Target, a porin from Mycobacteriaceae (possibly a single domain of it): MGLPNATHQASATAVKNIGAYISLHTDAGSTQITGSDEAAGITRKQTTWNAGAWNSGLGRFVYTGSEVNIPVAAGTIKGGGIWSAVSSGTFAGSDRFAGGDVIVAGTNGSIDVTPTVMG

Starting design, an 82-residue minibinder: DSDEFEGMSQEIRLSNGRTYRLEVSDGNVIFRNADGVVLVGFRRDFDLASSFSFSYRLSDEVPDPVFEEMEERYEEFIEELA

Folding the sequences together gives this model.
Amino acid sequence: MGLPNATHQASATAVKNIGAYISLHTDAGSTQITGSDEAAGITRKQTTWNAGAWNSGLGRFVYTGSEVNIPVAAGTIKGGGIWSAVSSGTFAGSDRFAGGDVIVAGTNGSIDVTPTVMG
Amino acid sequence: DSDEFEGMSQEIRLSNGRTYRLEVSDGNVIFRNADGVVLVGFRRDFDLASSFSFSYRLSDEVPDPVFEEMEERYEEFIEELA
């Protein structure tokens, strides 16, 4: 049993409104509740959410944020997350990167991340 | 039908003269360089329970023109397999 499009939109909008600050995470498991696995030494970057749109292929309402560049030390990064503020704030959630773990080499590494929120 | 493209891959050469491997795995689309490093990843299919997705690219390796070409080659790849 599905939900009406307007309900999917309301759900996506509520999540999108929690925040727009993108973080990197070293564990990013599906059960991350507090965001305590945020990678050390990063600065969260603020995305700008688009107006949102229905995606009929997914059956979901989708917000896509503008790509952000997050400098990060060498190591393995497993996913992204979203917060309400550049530091501290409310953790909205995290998930694994599409395509799997990202290996950052060297001392000048960075990752370009595009976030998507769906209802 | 999420399995329709799972495990498929293609080696591609782009206009920059470099070779990449386009792969579909675990509902994701990735591009690797010749050394096997994932340079681009985005989600092809979403779990209905998922509220988030995070696509990425390594910008030093995949500037905008290269990324646009990769996207074009992915669309061609999907059309050939459909």

The site ran along the target strand from D112 to M118, which paired with the binder's fifth strand through backbone hydrogen bonds. Beside it lay a largely nonpolar surface including target I82, F97 and V102, with target R60 near one end and E67 near the other. All structures and outcomes here were computed, and nothing about binding was measured. Each mutant was compared with the template, meaning the best design so far, which at first was the starting design.

The first edit was R57E. Binder R57 formed a salt bridge with target E67 and lay against target D112, pairing with its backbone. The mutant underperformed badly in silico. No reliable complex was predicted, probably because a carboxylate had replaced the positive charge between two acidic side chains.

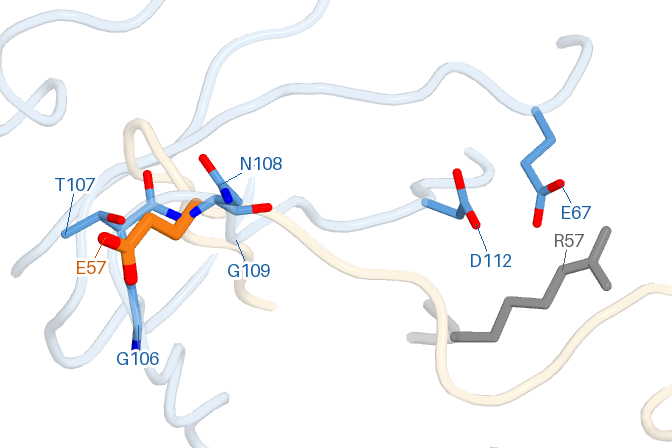
R57E laid onto the template's pose near target E67 and D112, with the old side chain gray, the new one orange and target residues blue. The close-ups each come from a single predicted structure, whose polar contacts are dashed; some don't hold up in repeat predictions, and the text doesn't count them.

S50Y altered a binder loop residue whose backbone hydrogen-bonded to target R60. This edit was predicted to be severely damaging, and the mutant had no trustworthy placement on the target. The loop may have lacked room for an aromatic ring.

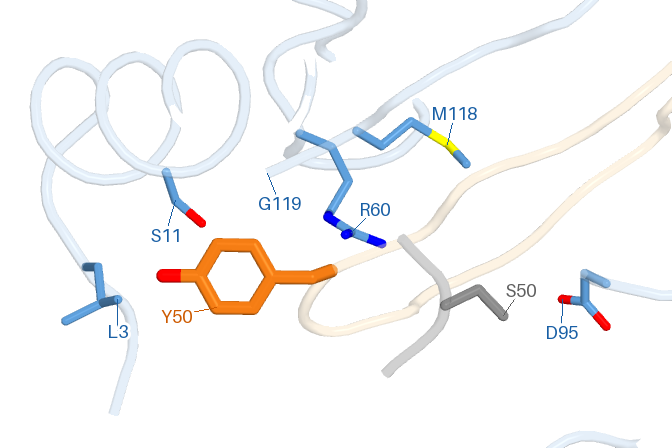
S50Y laid onto the template's pose, with target R60, D95 and M118.

Next door, A49D replaced a binder alanine that had no steady contact with the target. The mutant was superior by the score and became the template. D49 only grazed target R60, while binder Y56 gained packing on target I111 and binder F52 lost it on target A92. Attraction to the arginine could have helped, though so faint a contact left the reason uncertain.

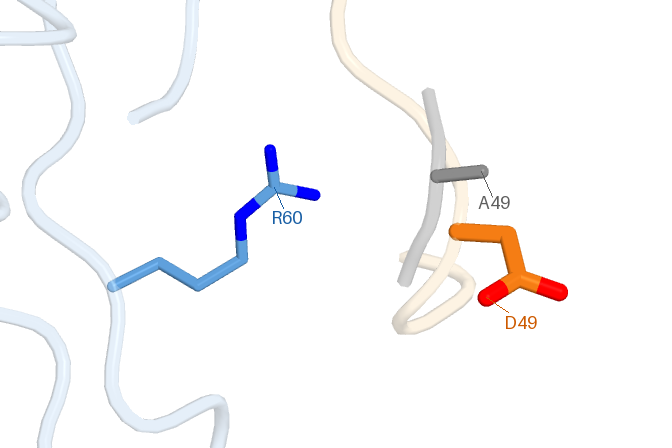
A49D beside target R60.

S53G removed the side chain from a binder strand residue that paired with the backbone of target T116. The edit was predicted to be tolerated, with no clear gain, and the template stayed. Glycine kept the pairing and made a further backbone hydrogen bond to T116, suggesting that the main chain did the work here. Binder F52 also regained target A92, a contact that returned in many mutants of differing outcome.

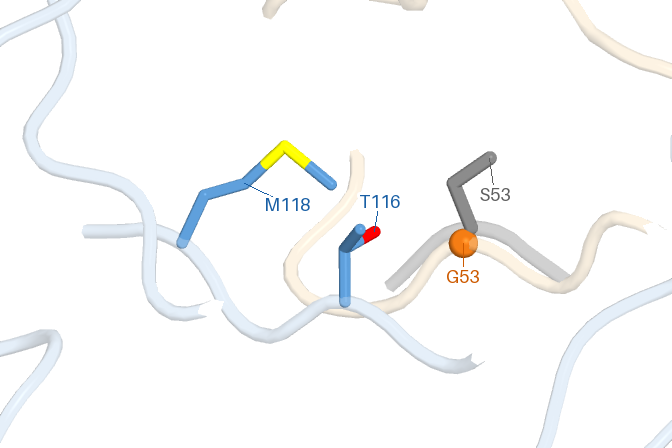
S53G with target T116 and M118.

E4D shortened an acidic binder loop residue that made no lasting target contact. In silico the mutant was level with the template and was not kept. D4 likewise stayed off the target, as expected for a conservative edit away from the interface.

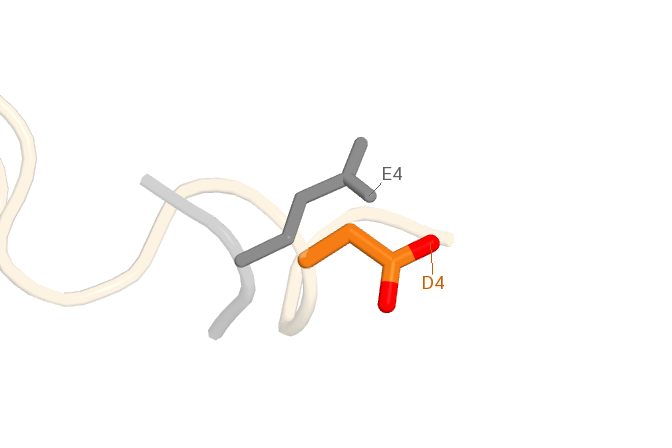
E4D, with no target residue close enough to be drawn.

On the binder's third strand, N28W replaced an asparagine that rested against target A98. The mutant was inferior by the score. Tryptophan lay on target G99 instead, and binder Y56 lost target I111. That stretch of target loop, with its minimal side chains, perhaps offered a large ring little to settle into.

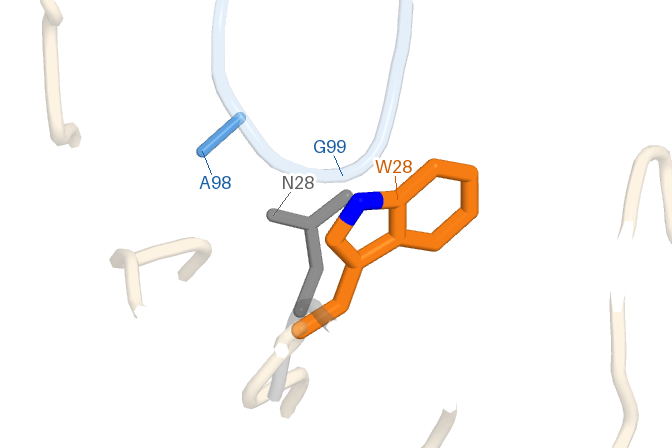
N28W with target A98 and G99.

The next mutant carried S59L. In the template, binder S59 hydrogen-bonded to target N69, S110 and D112, and also paired with the S110 backbone. The mutant underperformed in silico. Leucine merely packed against D112, and binder F46, L48 and Y56 lost contact with target T116, L58 and I111, respectively. The likely cause was the loss of a small hydroxyl group that suited this polar corner.

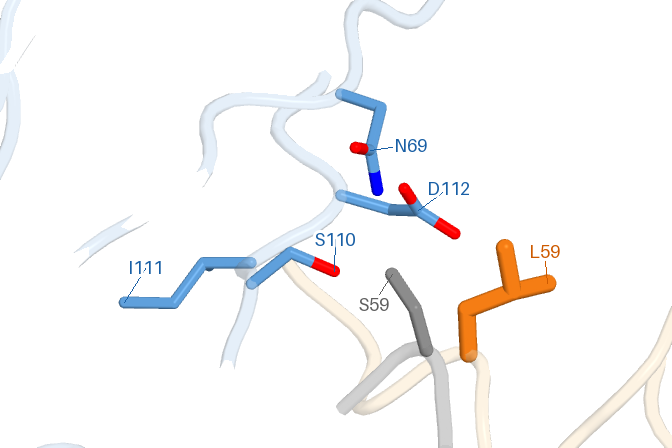
S59L among target N69, S110, I111 and D112.

S55Q lengthened a binder residue whose backbone paired with target T114. It was predicted to be damaging. The pairing survived and binder S50 gained a hydrogen bond to target D95, but binder F46 and Y56 lost target T116 and I111. Glutamine added no contact of its own, and its bulk may have disturbed the fit nearby.

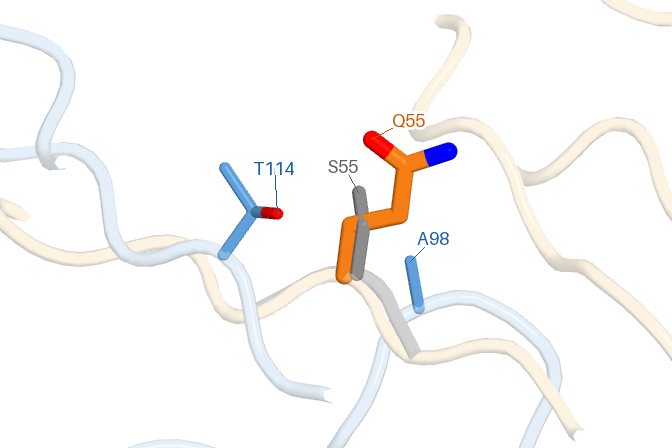
S55Q with target A98 and T114.

F54V shrank a deeply engaged binder residue. F54 sat against target G80, G81, I82, S94, D95, F97, V113 and P115, and its backbone bonded to that of target A98. By the score the mutant was far inferior, and it yielded no dependable complex. Valine, though hydrophobic and well suited to strands, was presumably too short to fill a pocket where glycines left room for a ring.

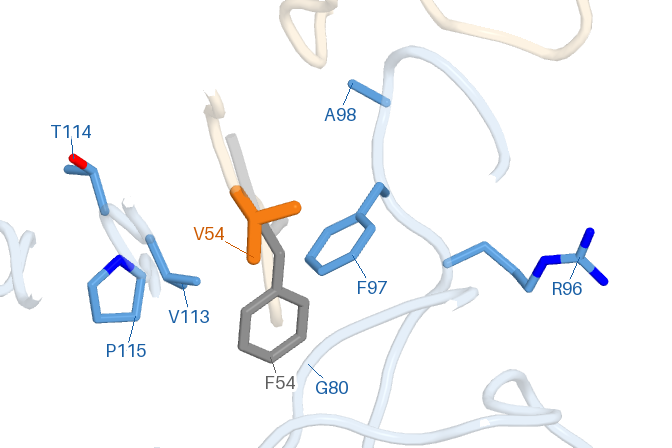
F54V with target G80, F97, V113 and P115.

S50A returned to the binder serine whose backbone bonded to target R60. This mutant underperformed the template in silico. The backbone bond remained, and binder R57 and S59 made added contacts with target E67 and D112, but binder F46, L48 and Y56 lost target T116, L58 and I111. Together with S50Y, this suggested that the loop needed a residue both small and polar, perhaps to hold its shape.

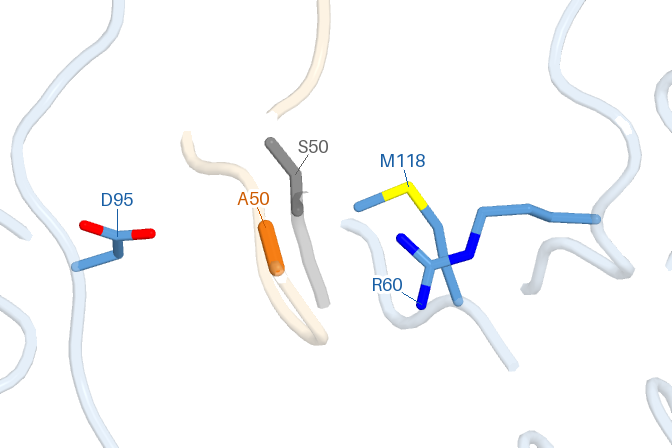
S50A with target R60, D95 and M118.

R57Y put an aromatic ring in place of the binder arginine, which in this template formed salt bridges with both target E67 and D112. The edit was predicted to be highly damaging, and no convincing bound arrangement emerged. A neutral residue had now fared as poorly as an acidic one, implying that avoiding repulsion was not enough and that arginine's charge and reach mattered.

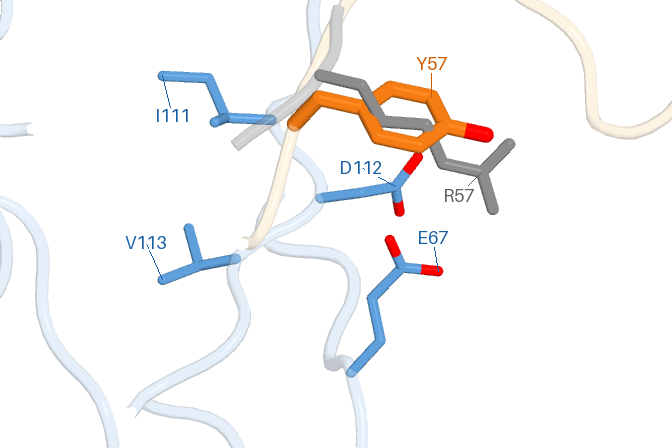
R57Y laid onto the template's pose, with target E67 and D112.

F52M exchanged the binder ring that packed against target V15, I82, G93 and V117. The score did not separate the mutant from the template, which was retained. Methionine kept I82 and G93 and reached target S94, while giving up V15 and V117; binder L48 also lost target L58. A flexible hydrophobic chain apparently covered this patch well enough.

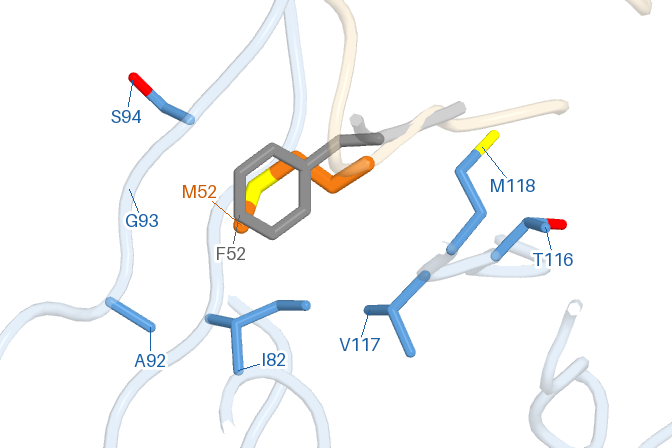
F52M with target I82, G93, S94 and V117.

F46M made the same substitution in a binder loop, where the ring touched target L58, T116 and M118. It was predicted to be tolerated but brought no advantage, so it was not carried forward. M46 held on to L58 and M118 and lost T116. Nonpolar contact seemed to count for more here than aromatic character.

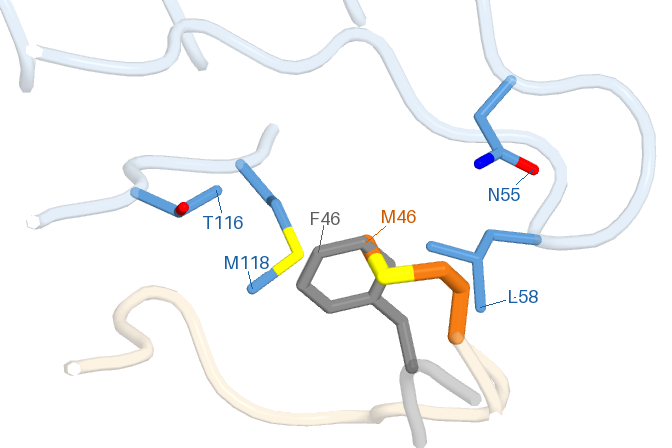
F46M with target L58, T116 and M118.

F54G stripped the side chain from the binder residue filling the pocket lined by target G80, F97, V113 and P115. The mutant underperformed by a wide margin in silico, with no credible complex. As with valine, the pocket would have been left unfilled, and glycine may also have loosened the strand.

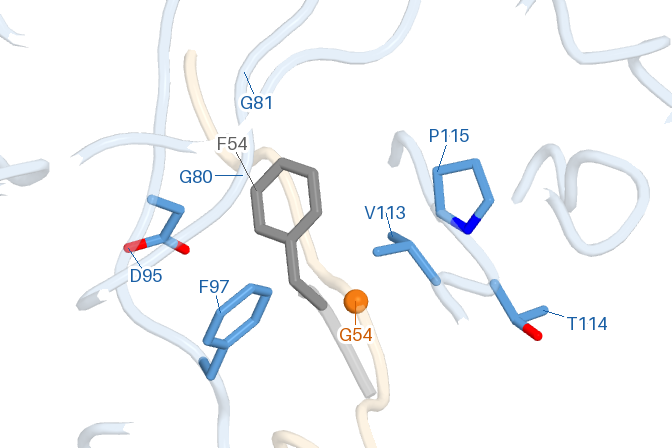
F54G with target G80, F97, V113 and P115.

D60N neutralized a binder loop residue that only brushed target N108. The mutant was about equal by the score, leaving the template unchanged. Asparagine made the same glancing contact, and binder L48 lost target L58. The charge at this peripheral position appeared to matter little.

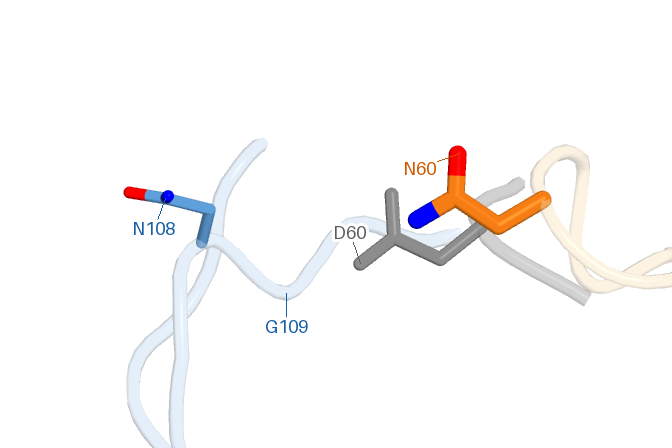
D60N with target N108 and G109.

Y56W enlarged the binder ring that lay against target F97, V102 and I111. The mutant strongly outperformed the template in silico and took its place. W56 kept F97 and V102, gave up I111, and hydrogen-bonded to the backbone of target A98. Binder N28 gained a bond to the backbone of target G99, and binder S59 to the backbones of target S110 and D112. The indole probably suited this spot by combining a broad nonpolar face with an NH donor. Binder F46 lost target T116, so neither that contact nor the one with I111 seemed essential, although several inferior mutants had lacked both.

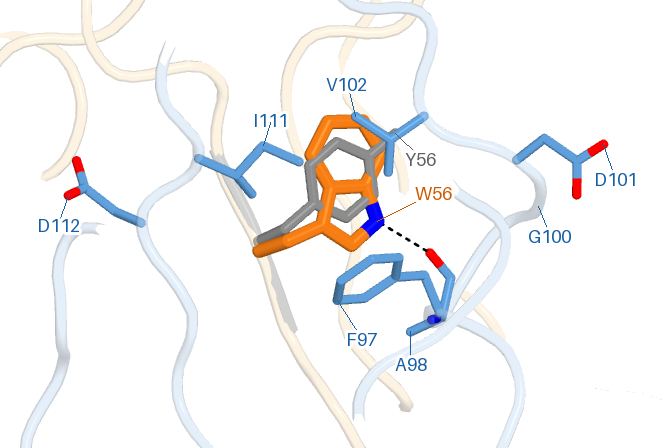
Y56W with target F97, A98, V102 and I111.

S55H placed an imidazole on the binder residue paired with the backbone of target T114. The mutant was inferior to the new template by the score and was dropped. The pairing persisted, and the contacts offered no explanation. Since glutamine had also underperformed here, a small side chain may simply have fitted best.

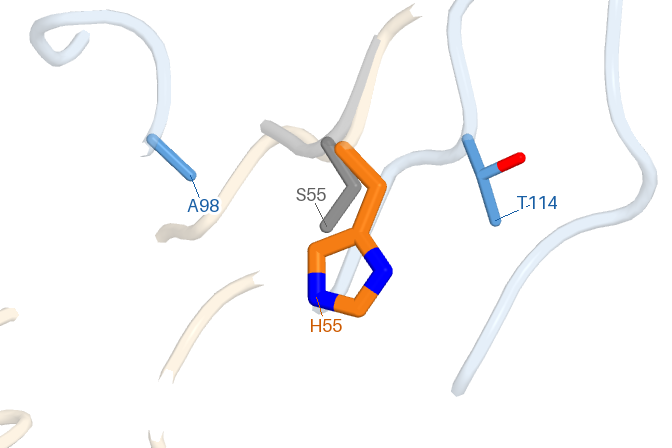
S55H with target A98 and T114.

The best design overall carried A49D and Y56W. It was far superior to the starting design by the score, and its interface was predicted with confidence.

Final design: DSDEFEGMSQEIRLSNGRTYRLEVSDGNVIFRNADGVVLVGFRRDFDLDSSFSFSWRLSDEVPDPVFEEMEERYEEFIEELA

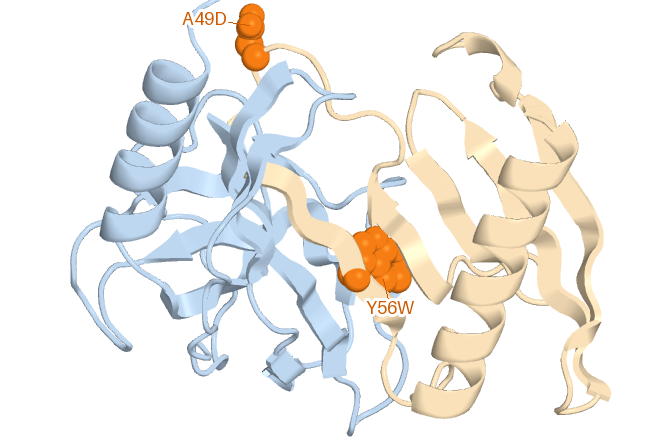
The whole final complex, with the target pale blue, the binder pale orange and the side chains that differ from the start as orange spheres.

For this target, the predictions favored a binder strand paired with the backbone from target D112 to M118 and anchored by particular side chains. They favored phenylalanine at binder position 54, in the pocket by target G80, F97 and P115, and tryptophan at 56, covering target F97 and V102 while bonding to the A98 backbone. Arginine was preferred at binder 57, between target E67 and D112, as was serine at 59, among target N69, S110 and D112. Near target R60, the preference was for serine at binder 50 and aspartate at 49. Binder positions 46 and 52 accepted either phenylalanine or methionine, and conservative or small replacements at 4, 53 and 60 made little difference.

The predictions argued against shrinking binder residue 54, removing the positive charge at 57, replacing the serine at 50, making 59 hydrophobic, or adding bulk at 28 or 55.